# Substitutions in a nanobody directed at a bacterial (2Fe-2S)-binding protein

The target was a bacterial (2Fe-2S)-binding protein: MPLLDVEGFGTIDADDGTRLVNAVRATGADIGHRCGGQAKCTTCRVTFSEGEPGPMTRAEYDKLAQTNALGDYRLACQIRVDRPMTVTPLMLAEEMGWDNPGPEPAADVEPEAQWHEREALASEE

The starting nanobody, numbered sequentially along its chain, was: QVQLVETGGGLVQPGGSLRLSCTASGFSIRKYRLTWYRQAPGKQRELVAVILPGGDEINYTDSVRGRFTISRDNTKNMVYLQMNSLKPEDTAVYYCNVNGSSSWGQGTQVTVSS

Computed backbone of the complex, before any changes:
Amino acid sequence: MPLLDVEGFGTIDADDGTRLVNAVRATGADIGHRCGGQAKCTTCRVTFSEGEPGPMTRAEYDKLAQTNALGDYRLACQIRVDRPMTVTPLMLAEEMGWDNPGPEPAADVEPEAQWHEREALASEE
Amino acid sequence: QVQLVETGGGLVQPGGSLRLSCTASGFSIRKYRLTWYRQAPGKQRELVAVILPGGDEINYTDSVRGRFTISRDNTKNMVYLQMNSLKPEDTAVYYCNVNGSSSWGQGTQVTVSS
Repeated sequence: MPLLDVEGFGTIDADDGTRLVNAVRATGADIGHRCGGQAKCTTCRVTFSEGEPGPMTRAEYDKLAQTNALGDYRLACQIRVDRPMTVTPLMLAEEMGWDNPGPEPAADVEPEAQWHEREALASEE
Repeated sequence: QVQLVETGGGLVQPGGSLRLSCTASGFSIRKYRLTWYRQAPGKQRELVAVILPGGDEINYTDSVRGRFTISRDNTKNMVYLQMNSLKPEDTAVYYCNVNGSSSWGQGTQVTVSS
């Protein structure tokens, strides 16, 4: 079981393939997921200090490109925990003044659980 | 070594202004969420303001909204809190924090008294 360390919230052993946004929630962190895990927002922003995967879903790549954020952060709703990871959530509901983090994300990645190399995603724009 | 040092506190009259500074060393603040907290004697530490990397999202607790302004200067590796229209209830030790870290500096005392 890969170890997930969420800076400020502690460490858990995540089942392999667990949706990162849900693994972060399991530590008690109120990470944002205002669109419900559909990559339509950026409130599930994380940065990695260990274990950042290279590939992205089309939805993650397109959202980060649209907001000019490629290379700045990742969307936890579009990532599975499949290796040891250390992450920092950037938007927490209490700090942002929200009543709640958003609708609960599904157990698996949506809208499409397929990952591609970033270079391939960039050339298909 | 990661370190945040708060400065700029002092004694000020009600209605006055102060500018707090937080100087970071040992890392660049560019990638980090930065917050100001405050703690009055006998009270719990409370959020004052938050600013995300790049400065694109900011929030304030209701009691300071419209009076306080958080900002960051990535080239100087500093975070600021401009406090205007200060009230006695703003009296506290003010702390800056990075990414929700459990490590706290000594803070800077702000006292608002006639």

All structures and effects described here were computational predictions, not measurements.

## L34M/G100S

Predicted binding by the L34M/G100S variant surpassed that of the starting nanobody. Binder position 34, in CDR1, made no persistent contact as either leucine or methionine. In CDR3, G100 had also been free of contacts, whereas S100 grazed target residues G8, F9, L92 and E95. A small polar side chain may have filled out the edge of the interface, although an indirect effect of M34 could not be excluded. This variant became the parent, the design on which further substitutions were made.

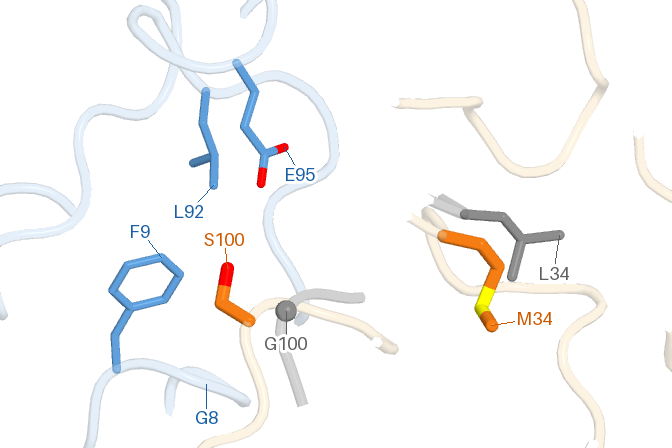
L34M/G100S is shown with target G8, F9, L92 and E95, with old side chains in gray, new ones in orange and target residues in blue. Dashes in these pictures mark polar contacts in a single prediction; only those that persist from model to model count as bonds in the text.

## N99D

N99D in CDR3 was predicted to strongly disfavor binding. In the parent, N99 lay against target E7 and T88 and formed a hydrogen bond to the E7 backbone; the variant could not be placed reliably on the target. Aspartate lacks the hydrogen bond donor of asparagine and would bring negative charge close to a glutamate, either of which could explain the loss. The parent was retained.

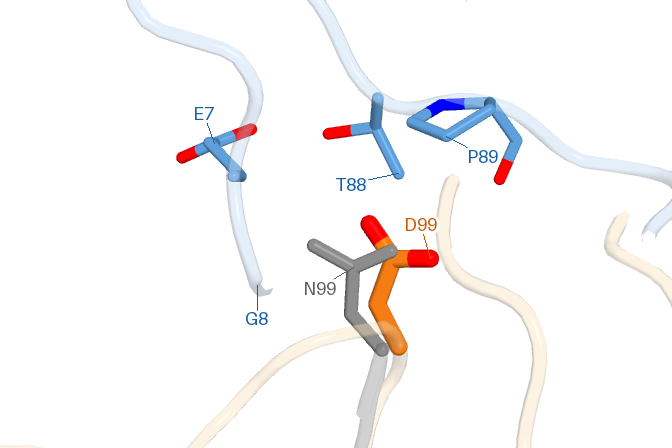
N99D is overlaid on the parent's pose beside target E7, G8, T88 and P89.

## Y32H/L52R

The Y32H/L52R variant was expected to bind far less avidly than the parent and was set aside. Binder Y32 had only brushed target E7 and T88, while L52 in CDR2 had rested against target R45, L90 and M91. No dependable binding geometry emerged for the variant. An arginine beside target R45 and hydrophobic side chains was a plausible liability, but its effect was not separated from that of H32.

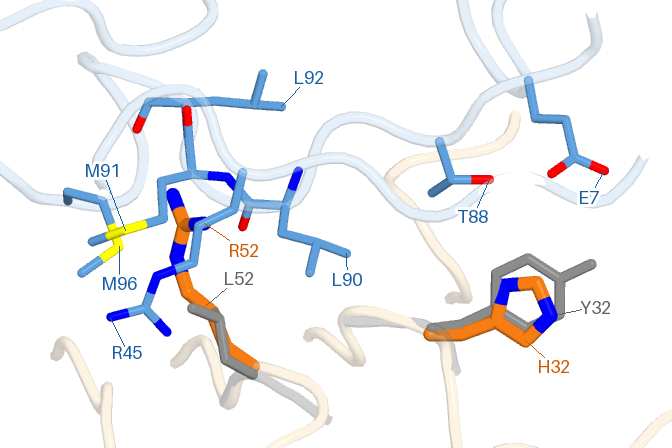
Y32H/L52R is overlaid on the parent's pose near target E7, R45, T88, L90 and M91.

## Y32R/L52A

Modelled binding by the Y32R/L52A variant trailed far behind that of the parent, which was kept. The arrangement of the complex was again uncertain. Alanine would remove much of the nonpolar surface that binder L52 presented to target L90 and M91, while arginine would replace the ring at binder position 32 with a long, charged chain. Either change could have contributed.

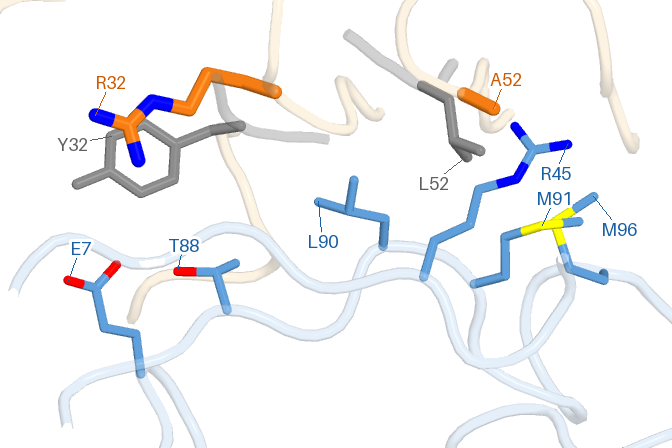
Y32R/L52A is shown with target E7, R45, T88, L90 and M91.

## T35S/L52F

Together, T35S and L52F were computed to weigh heavily against binding, and neither was carried forward. Binder T35 had made glancing contact with target E95, and the variant had no well-defined bound position. Phenylalanine preserved the hydrophobicity of binder L52, but its rigid ring may have fitted poorly among target R45, L90 and M91. Loss of the threonine methyl group was an alternative explanation.

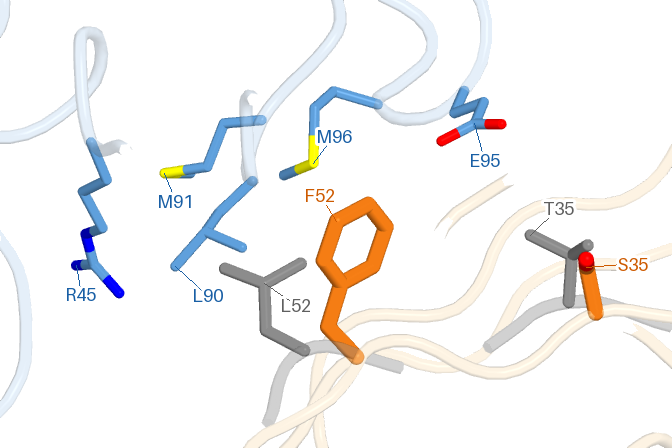
T35S/L52F is shown with target R45, L90, M91 and E95.

## N59V/S100Y

The N59V/S100Y variant was predicted to bind less avidly than the parent. Binder Y100 lay against target G8, F9, T88 and L92 and formed a hydrogen bond to the P89 backbone, going well beyond the light contacts of serine. Binder V59 still met target M96 but could not reproduce the hydrogen bond from N59 to the target E95 backbone. Contacts of binder L47 with target E95 and binder L52 with target R45 also disappeared. These losses may have outweighed anything the tyrosine added, and the parent stood.

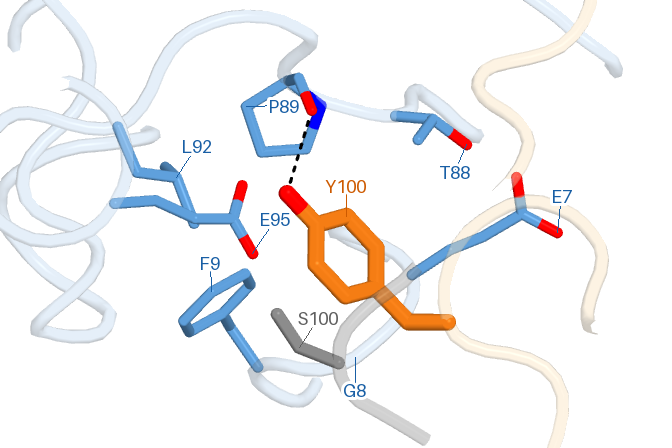
S100Y is shown with target G8, F9, T88, P89 and L92.

## Y32F/R33K

Computed binding by the Y32F/R33K variant fell short of the parent's, so it was dropped. Binder F32 lost the faint contacts of tyrosine. K33 preserved the arginine's salt bridge to target E95, hydrogen bond to the P89 backbone and contact with L90, but no longer reached L92. Binder N99 gained a hydrogen bond to target T88. The broad guanidinium group of arginine may have suited this site better than an amine, although the substitutions were not tested separately.

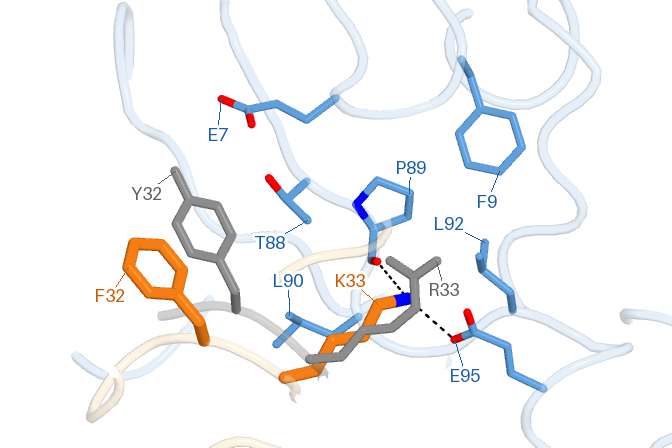
Y32F/R33K is shown with target E7, T88, P89, L90, L92 and E95.

## T35S/N59H

T35S/N59H strongly disfavored binding in the prediction, and the parent was retained. Binder H59 contacted target E95 and M96, with its hydrogen bond going to the backbone of M96 instead of E95. S35 lost the slight contact with target E95, although binder S100 gained a hydrogen bond to that residue. Binder L47 and V50 both parted from target E95, and binder N99 from target T88. The pattern suggested a broader loosening of the interface, which could not be assigned to either substitution alone.

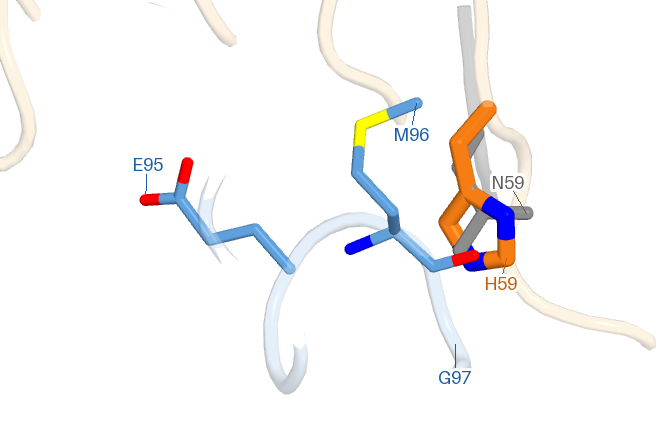
N59H is shown with target E95, M96 and G97.

## K31R/R33E

The K31R/R33E variant was expected to bind much less avidly than the parent and was discarded. Its placement on the target was unresolved. Binder K31 had formed a hydrogen bond to target T47 through its backbone, which arginine could in principle preserve. R33E, however, reversed the charge of the salt bridge partner of target E95, making repulsion the likelier, though unproven, cause.

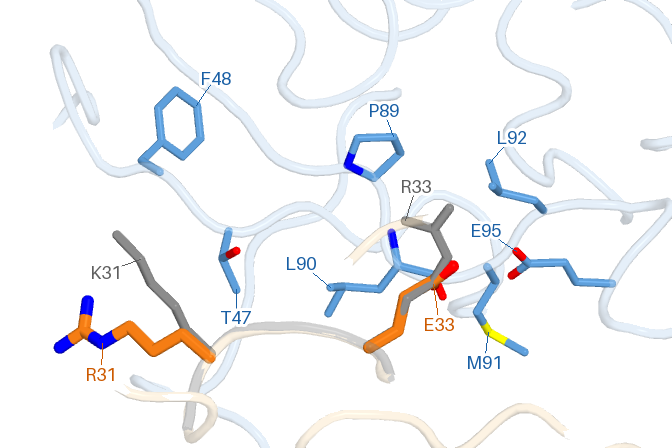
K31R/R33E is overlaid on the parent's pose near target T47, P89, L90, L92 and E95.

## T35Y

Predicted binding by the T35Y variant lagged far behind that of the parent, which remained in place. Binder T35 had only skimmed target E95, and with tyrosine no credible complex was obtained. There was probably too little room for an aromatic ring, a reminder that a light contact need not imply empty space.

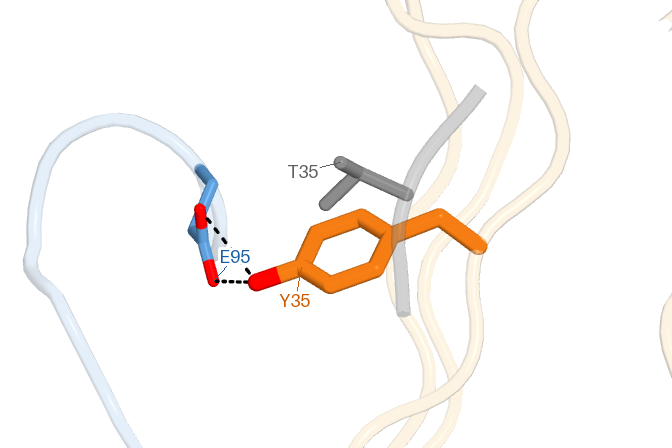
T35Y is shown with target E95.

## E57W

E57W in CDR2 was modelled as highly unfavorable to binding and was not kept. Binder E57 had formed a salt bridge with target R45 and contacted M91. Tryptophan lay against target M91 and M96, and binder V50 also gained contact with M96, but the salt bridge vanished, as did the contact of binder L52 with R45. Added hydrophobic contact apparently could not replace the charge pairing.

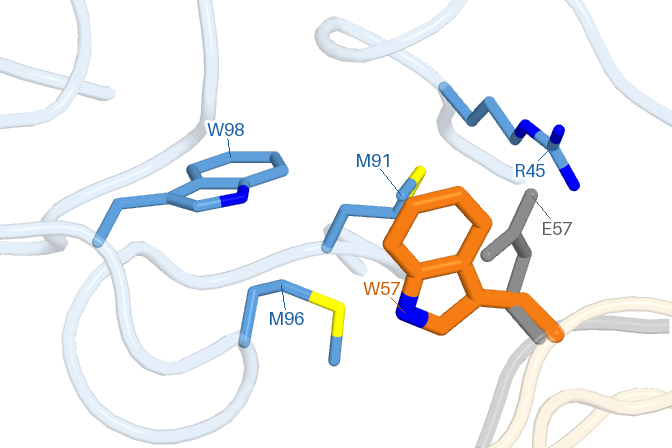
E57W is shown with target R45, M91, M96 and W98.

## G54F/I58T

The G54F/I58T variant was predicted to bind more avidly than the parent. Neither CDR2 position had previously held a stable contact. F54 now rested on target T47, D72, Y73 and L90, while T58 grazed target M96. Binder L52 shifted from target R45 and L90 to M96, binder N59 gained a hydrogen bond to the M96 backbone, and binder D56 lost its salt bridge with R45. Coverage of additional surface by the phenyl ring was the most evident explanation, though T58 may have shared in the effect. This variant became the parent.

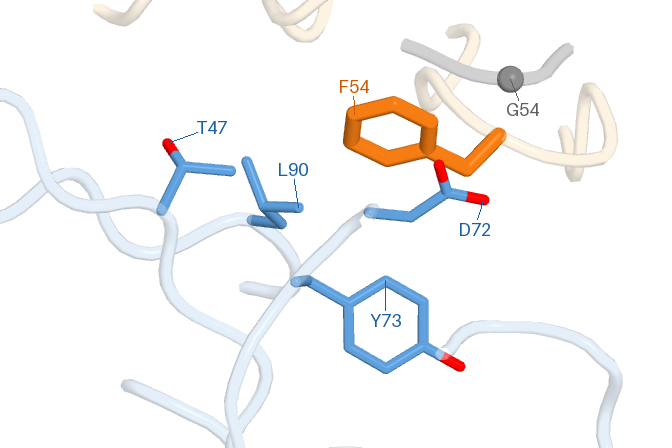
G54F is shown with target T47, D72, Y73 and L90.

## S28T/D56G

Computed binding by the S28T/D56G variant resembled that of the parent. Neither binder position engaged the target consistently before or after substitution. D56 had already lost its pairing with target R45, which probably explained why its carboxylate was dispensable. The parent was unchanged.

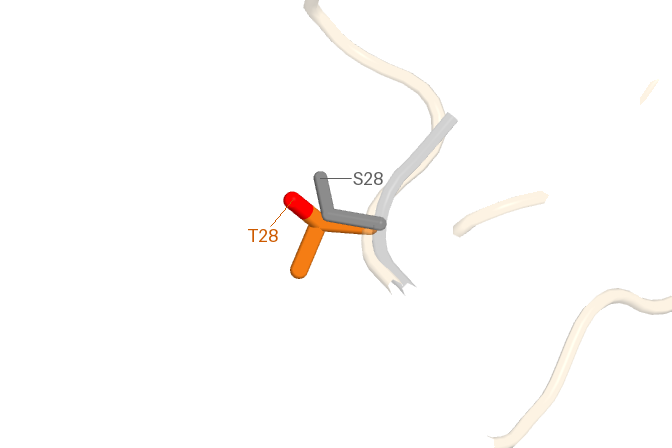
S28T is shown with no target residue near enough to be drawn.

## Y32K

Y32K in CDR1 was predicted to favor binding. Binder Y32 had no lasting contact in this parent, whereas K32 formed a salt bridge with target E7, and binder N99 gained a hydrogen bond to the same glutamate. Charge complementarity probably accounted for the gain. Y32R had offered the same charge earlier, but in a different shape, in another parent and alongside L52A. The Y32K variant became the parent.

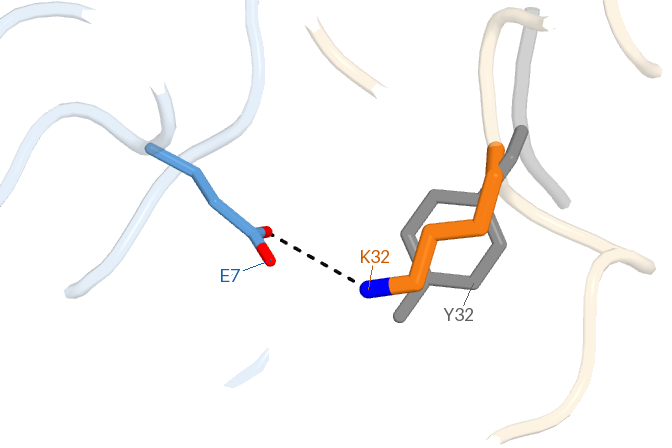
Y32K is shown with target E7.

## F54N/E57W

The F54N/E57W variant was expected to bind far more weakly than the parent, which was retained. Binder N54 kept none of the phenylalanine's contacts with target T47, D72, Y73 and L90, and W57 again exchanged the salt bridge to target R45 for contact with M91 and M96. Elsewhere, the binder K31 backbone bonded to target T47, binder V50 reached target M96, and binder L52 moved from M96 to L90. E57W had been damaging by itself, so the separate cost of losing F54 remained unknown.

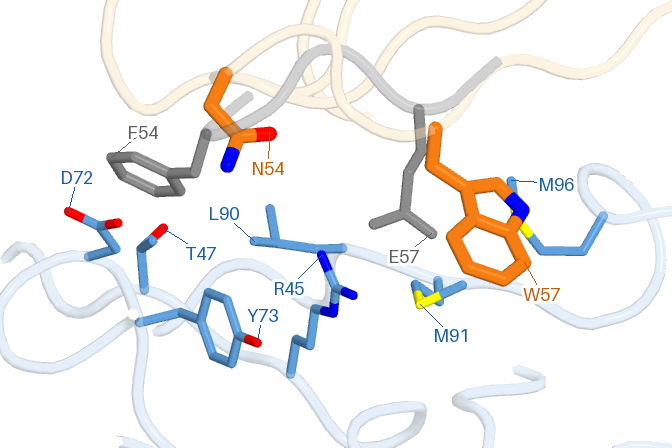
F54N/E57W is shown with target R45, T47, D72, Y73, L90, M91 and M96.

## S100D

Modelled binding by the S100D variant trailed that of the parent. Binder S100 had rested against target F9, whereas D100 placed a carboxylate near target E95. The hydrogen bond from binder N59 to the target M96 backbone was also lost. Repulsion between like charges was the probable cause, and serine was kept.

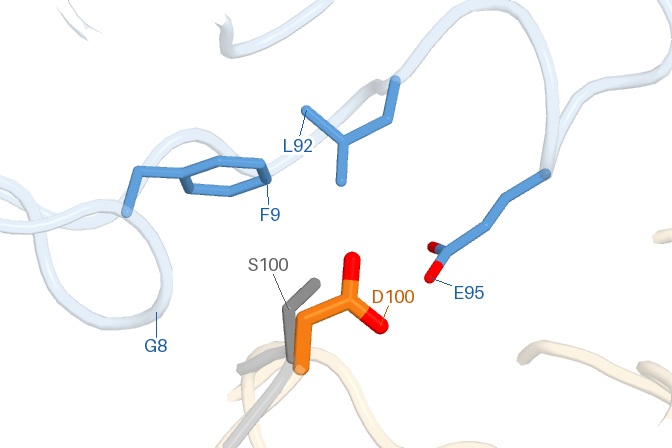
S100D is shown with target G8, F9, L92 and E95.

## L52V

L52V had an essentially neutral influence on predicted binding. Binder V52 preserved the leucine's contacts with target M91 and M96 and added L90. This hydrophobic patch appeared to accept either branched aliphatic side chain, with no evident benefit from the extra contact. The parent was retained.

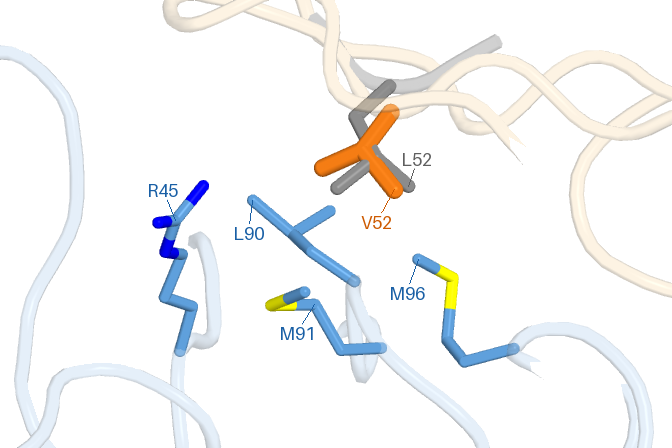
L52V is shown with target R45, L90, M91 and M96.

## Y32K/L34M/G54F/I58T/G100S

The best design overall carried Y32K/L34M/G54F/I58T/G100S. Its interface was modelled with confidence, and its predicted binding far surpassed that of the starting nanobody.

Its sequence was: QVQLVETGGGLVQPGGSLRLSCTASGFSIRKKRMTWYRQAPGKQRELVAVILPFGDETNYTDSVRGRFTISRDNTKNMVYLQMNSLKPEDTAVYYCNVNSSSSWGQGTQVTVSS

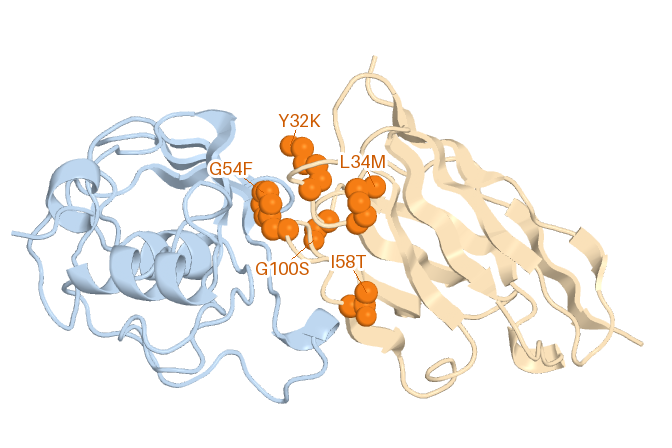
The whole complex is shown with the target in pale blue, the binder in pale orange and the side chains of Y32K/L34M/G54F/I58T/G100S as orange spheres.

The predictions favored a binder that covered the target segment from T88 to M96 and met the charges in and around it with opposite ones. Binder R33 paired with target E95 while bonding to the P89 backbone, binder E57 paired with target R45, and binder K32 with target E7. Nonpolar contact came from leucine or valine at binder position 52 against target M91 and M96, binder P53 against target L90, and binder L47 and V50 alongside target E95. An aromatic ring at binder position 54, introduced together with T58, extended the interface to target T47, D72 and Y73. Neutral polar residues completed it: binder N59 bonded to the target backbone at E95 and M96, binder N99 bonded to target E7, and the small S100 sat against target F9.

The predictions most clearly disfavored aspartate at binder positions 99 and 100, near the target's glutamates, a bulky ring at position 35, and tryptophan in place of the E57 salt bridge. Paired substitutions gave less direct grounds for keeping binder R33, T35 and N59, and for avoiding charged, very small or aromatic residues at position 52. Added hydrophobic contact was not favored where it came at the expense of the polar interactions of E57 or N59.